Designing a minibinder against a bacterial cyclophilin-like domain

The target is a bacterial cyclophilin-like domain-containing protein, or one domain of it: MPHQTAEDGAPSTLTVGSTVIPATLNTTLTAQRFKDKLPFTISLQRYTDDYCGTATPLDTDEAEQQAGWKNGDIGYFGGWFTILFDGQEHSHTHTEVMIIGRVDEGHLDTVRWLDSSITVTVALAP

The starting design is a helical minibinder of 66 residues: MLSEEERERLVRELARALAEAYRRGASRKEIQEVMEEQARRLSEALGIGGLMAFIKIIRAARKILQ

The target site spans strands and loops. It offers aromatic side chains (Y47, W69, F77, W80), aliphatic ones (L84, V97) and polar or acidic ones (D49, D50, T54, H94, E96). The binder faces it with helices 2 and 3. All structures and binding outcomes here come from prediction, and none is measured. Each design is made from the baseline, the best design so far, and compared with it.

The first design makes R40E in helix 2 and L51F in helix 3. Binder R40 grazes target Y47, while L51 packs against target W69, F77, T82, L84 and V97 and makes a backbone hydrogen bond to D50. The design ranks lower. The phenylalanine keeps those contacts and adds target C52 and Y76, and the glutamate still grazes Y47, so lost contacts do not explain the result.

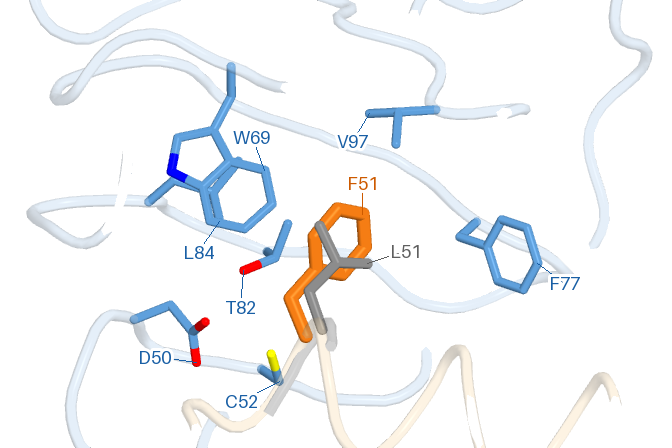
L51F, with the old side chain gray, the new one orange, and target residues including W69, F77 and L84 blue. Each close-up shows one of several predicted models, with close polar atoms joined by dashes; a bond that most other predictions lack is treated as absent in the text.

The next design combines Q32H, G49R, M52L and F54Y. Binder Q32 rests on target T54, G49 skims target Y47 through D50, M52 meets target W69 and H94, and F54 lies against target F77 and W80. The set is predicted to be very damaging. The binder cannot be placed reliably, perhaps because arginine crowds the loop between its helices 2 and 3.

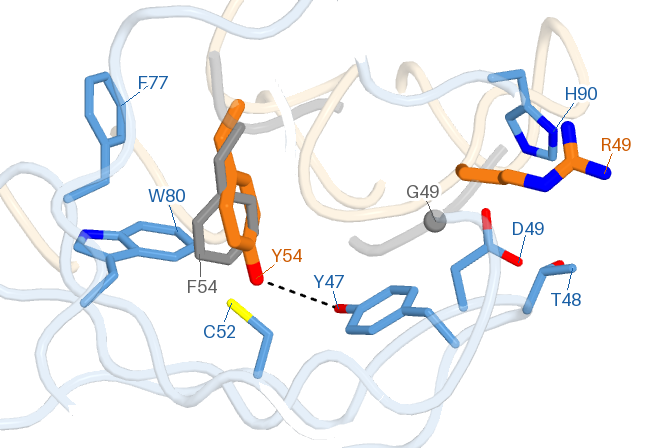
G49R and F54Y, with target Y47, D49, F77 and W80.

Now take E36L, S43M, F54M and I58V. Binder E36 hydrogen-bonds to target T54 and touches W80, S43 meets target Y47, and both F54 and I58 lean on target F77. This design is far less likely to bind, by the model. No dependable pose emerges, though losing a hydrogen bond and an aromatic ring together may contribute.

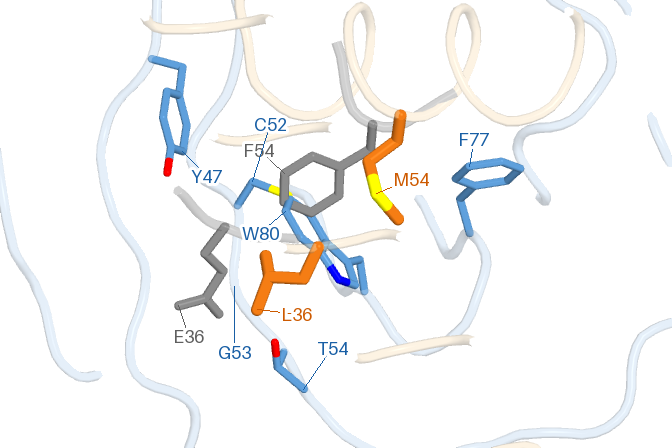
F54M and E36L, with target T54, F77 and W80.

Another design pairs A39V with F54Y. Binder A39, in helix 2, scarcely reaches target Y47 and W80, while F54, in helix 3, covers target F77 and W80. The pair ranks higher and becomes the baseline. Valine now packs against Y47 and W80, probably filling space that alanine leaves empty. Tyrosine keeps the aromatic contacts and adds a hydrogen bond to the backbone of target G78. Either change, or both, could account for the gain.

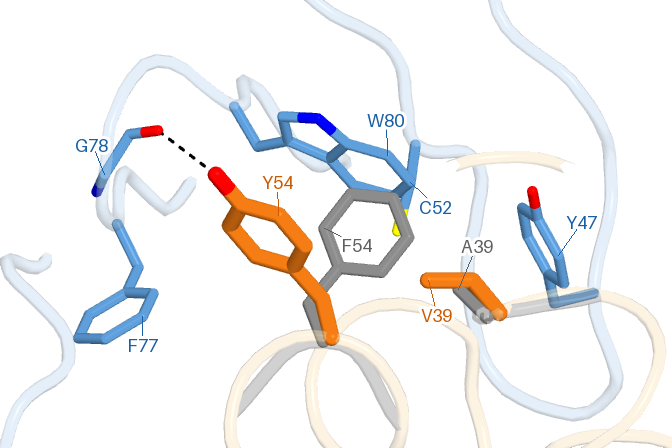
F54Y and A39V, with target Y47, F77, G78 and W80.

Next come M35R, G49R, G50S and R59K. Binder M35 lies on target W80, G49 skims target Y47 through D50, G50 makes a backbone hydrogen bond to target D50, and R59 forms a salt bridge with target E96. Binding is predicted to weaken greatly, and the pose is uncertain. The two glycines may permit a close backbone approach that side chains obstruct.

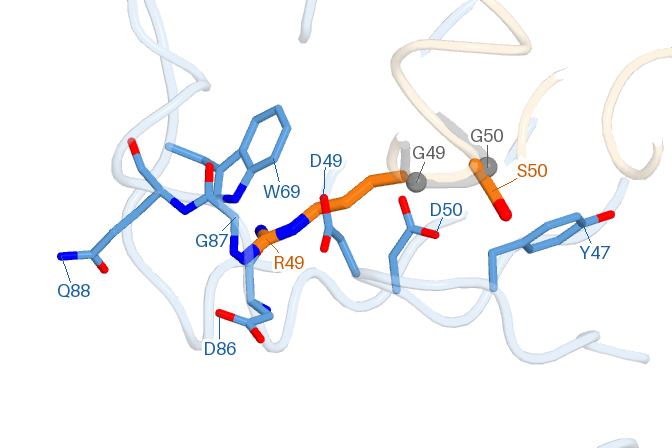
G49R and G50S laid onto the baseline pose, with target Y47, D49 and D50.

The following design makes M35R, S43T, Y54F and I55L. Binder M35 touches target W80, S43 now only brushes target Y47 and T48, Y54 bonds to target G78, and I55 sits on target F77. It ranks far lower. Threonine packs against Y47 and leucine adds target H94 and E96, but arginine hardly reaches W80 and phenylalanine loses the G78 bond. Those losses plausibly outweigh the gains.

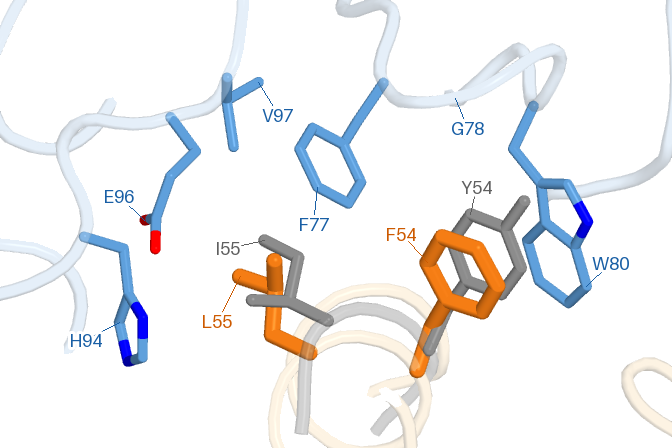
I55L and Y54F, with target F77, G78, W80 and H94.

Consider V39Y, G47S, G50I and I55Y. On the target, the old residues respectively pack against Y47 and W80, graze T48, bond to D50 and touch F77. The model finds binding much less likely and gives no trustworthy placement. All four changes add bulk, which a close-fitting interface may be unable to absorb.

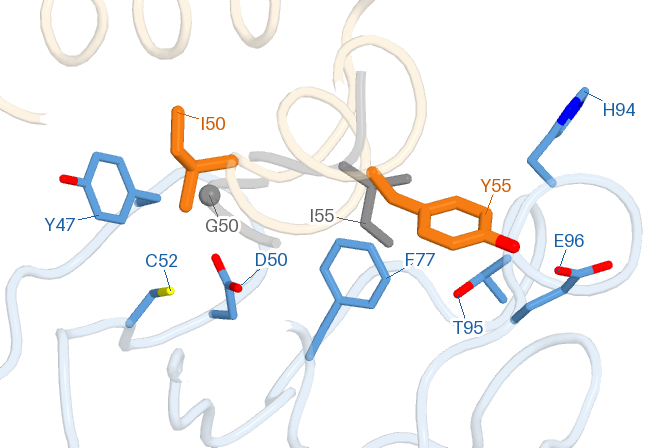
I55Y and G50I, with target D50, F77 and H94.

Within helix 3, one design makes L51F, Y54R and I58V. Binder L51 contacts target T82, L84 and V97, Y54 engages target F77, G78 and W80, and I58 touches target F77. The changes are predicted to be strongly damaging. Phenylalanine again widens its contacts and valine keeps F77. Arginine stays against both target rings without the G78 bond, and is probably a poor substitute for a flat aromatic side chain.

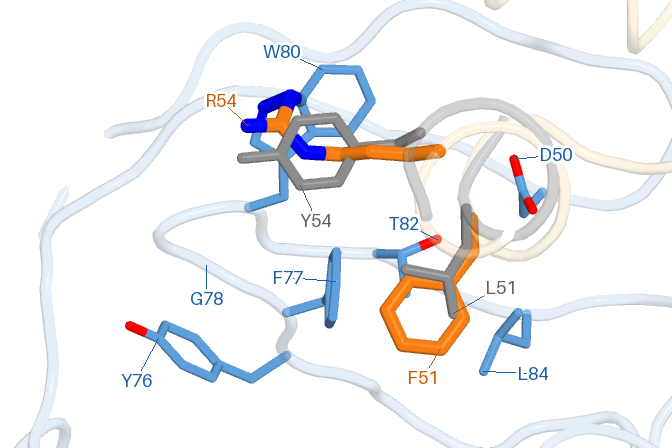
L51F and Y54R, with target F77, G78, W80 and L84.

The next changes are S43F, M52L and Y54L. Binder S43 brushes target Y47 and T48, M52 packs against target W69 and H94, and Y54 holds target F77, G78 and W80. The design ranks far below the baseline, with no reliable pose. Leucine has neither the ring nor the hydroxyl of tyrosine, which may be part of the cause.

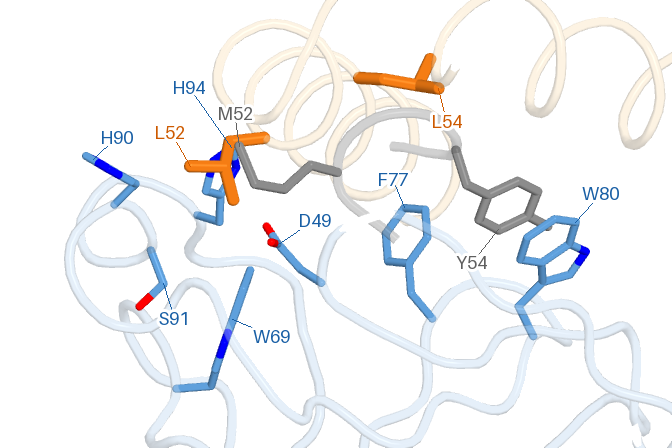
M52L and Y54L laid onto the baseline pose, with target W69, F77, W80 and H94.

Now consider R40K, G47L, L51V and I55V. Binder R40 and G47 lightly touch target Y47 and T48 respectively, L51 sits among target T82, L84 and V97, and I55 meets target F77. Binding is predicted to weaken. Binder V51 keeps its partners, but V55 trades target F77 for H94 and E96, and the unchanged Y54 loses its bond to target G78. Shorter side chains may let helix 3 settle differently.

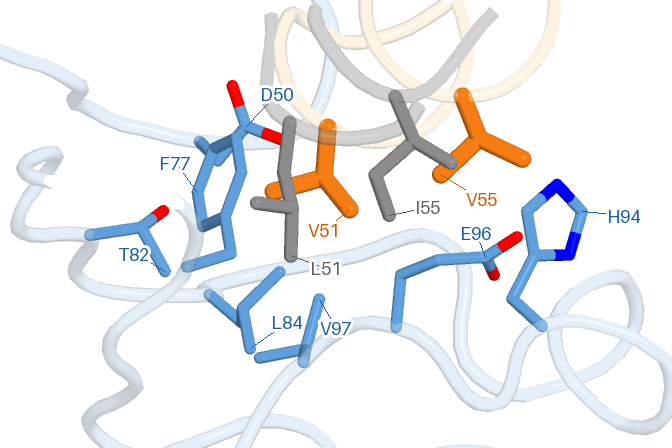
L51V and I55V, with target F77, L84, H94 and E96.

Another design brings together M35I, E44D, G47K and R59K. Binder M35 rests on target W80, E44 has no steady partner, G47 grazes target T48, and R59 pairs with target E96. The set is predicted to be advantageous, and all four changes enter the baseline. Isoleucine keeps W80, K59 keeps the salt bridge, and binder R40 now packs against target Y47. These similar contacts do not single out a cause.

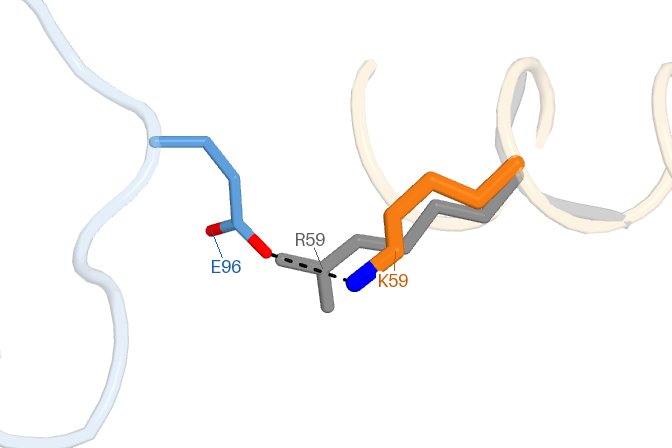
R59K, with target E96.

Then come G49Y, G50R and K59R. Binder G49 skims target Y47 through D50, G50 bonds to target D50, and K59 pairs with target E96. The design is far less likely to bind, by the model, and its pose is unresolved. Since R59 is accommodated in the starting design, the lost glycines are the likelier cause.

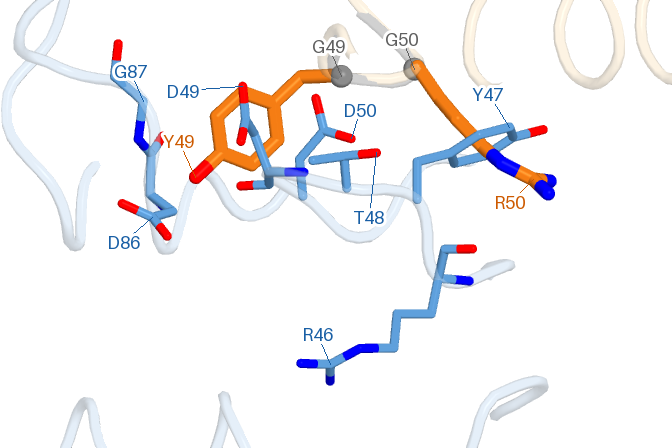
G49Y and G50R laid onto the baseline pose, with target Y47, T48, D49 and D50.

The next design makes I48K, Y54T and I55V. Binder I48 brushes target T48 and D49, Y54 engages target F77, G78 and W80, and I55 shares F77. It ranks much lower. The pose shifts: threonine retains only W80, valine leaves F77, and helix 2 loses packing on target Y47 and W80. The tyrosine may therefore help set the orientation of the whole binder.

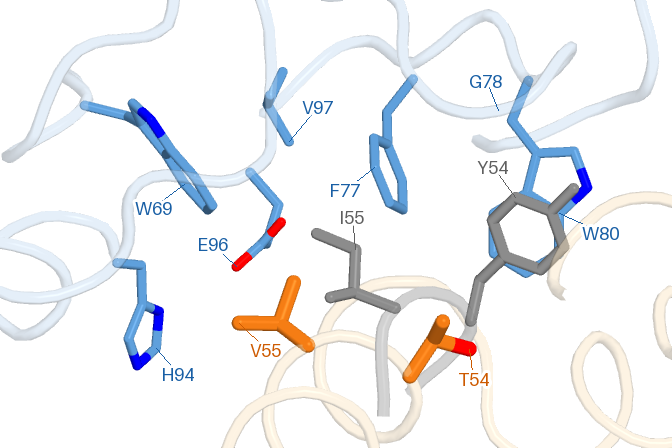
I55V and Y54T, with target W69, F77, W80 and H94.

Take R40V, I55E and K59H. Binder R40 packs against target Y47 and bonds to the backbone of target R46, I55 touches target F77, and K59 pairs with target E96. The changes are predicted to be damaging. Valine only grazes Y47, histidine replaces the salt bridge with a hydrogen bond, and glutamate lies against F77 and target H94. Placing a charge against the nonpolar F77 ring may be costly.

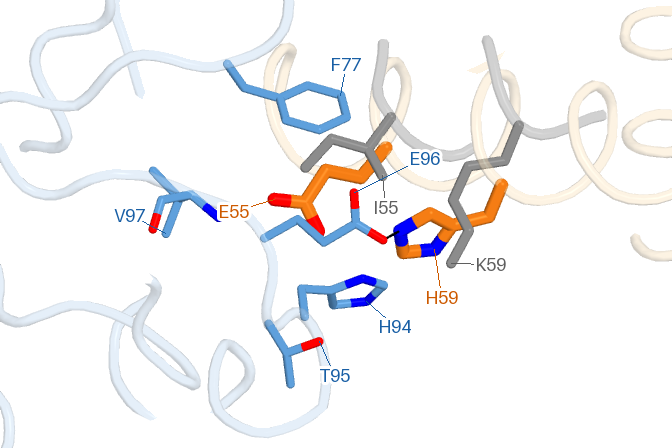
I55E and K59H, with target F77, H94 and E96.

Another design combines R9E, M52E and I55L. Binder R9, in helix 1, has no steady target contact, M52 meets target W69 and H94, and I55 touches target F77. Binding is predicted to strengthen, and this becomes the baseline. Binder E52 hydrogen-bonds to H94, L55 spans F77 and H94, and E36 gains hydrogen bonds to target T54. These gains seem to outweigh a little lost packing and the like charge of target D49 near E52.

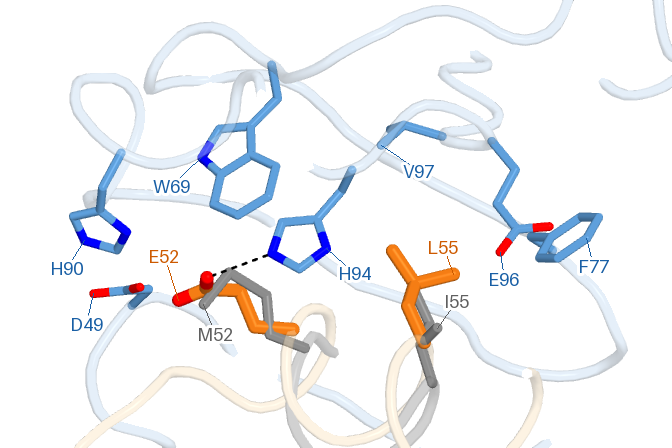
M52E and I55L, with target D49, W69, F77 and H94.

Now take R40L, L51N and K59R. In this baseline, binder R40 grazes target Y47, L51 packs against target W69, T82 and L84, and K59 has no steady partner. The design ranks lower. Leucine packs against Y47 and arginine brushes target T93. Asparagine gains target F77 and a hydrogen bond to W80 but loses W69 and T82, and its amide may suit this largely nonpolar patch poorly.

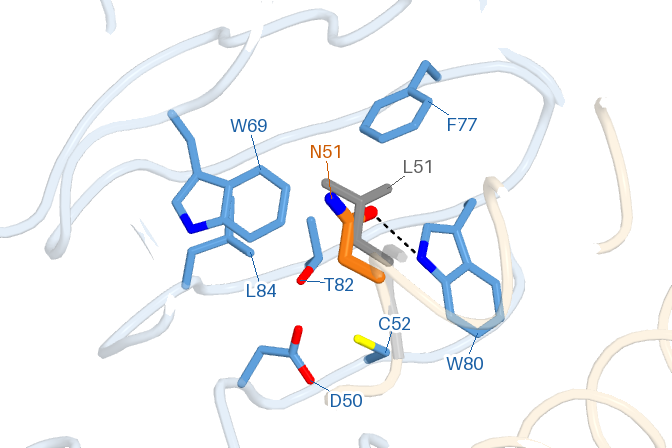
L51N, with target W69, F77, W80, T82 and L84.

The best design overall carries R9E, M35I, A39V, E44D, G47K, M52E, F54Y, I55L and R59K. It ranks far above the start and has a confidently predicted interface: MLSEEEREELVRELARALAEAYRRGASRKEIQEVIEEQVRRLSDALKIGGLEAYLKIIKAARKILQ

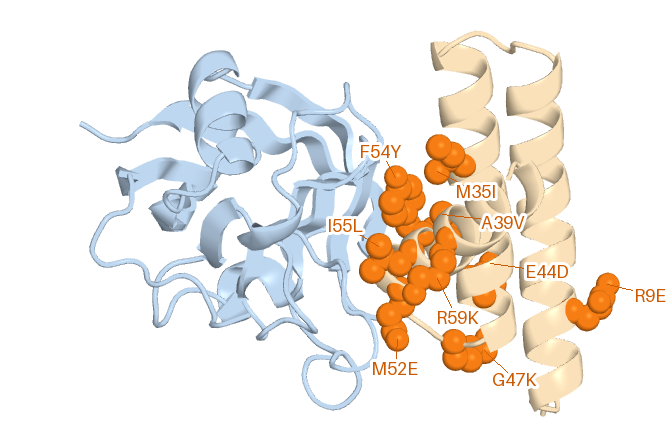
The final complex, with the target pale blue, the binder pale orange, and side chains that differ from the start as orange spheres.

The predictions favor a binder that covers the target's aromatic residues and adds hydrogen bonds around them. On helix 2, that means compact nonpolar side chains at 35 and 39 against target W80 and Y47, with E36 bonding to target T54. Helix 3 meets target D50 through the backbones of G50 and L51. Further along, the favored residues are glutamate at 52 for target H94, tyrosine at 54 for target W80 and the G78 backbone, and leucine at 55 for target F77.

Because the changes come in groups, each preference is an inference. With that caution, the predictions argue against replacing binder G49 or G50, giving up Y54, or exchanging L51 for a larger, smaller or polar residue. They also lean against replacing R40 and against placing a charge at binder position 35 or 55, where the side chain faces an aromatic ring of the target.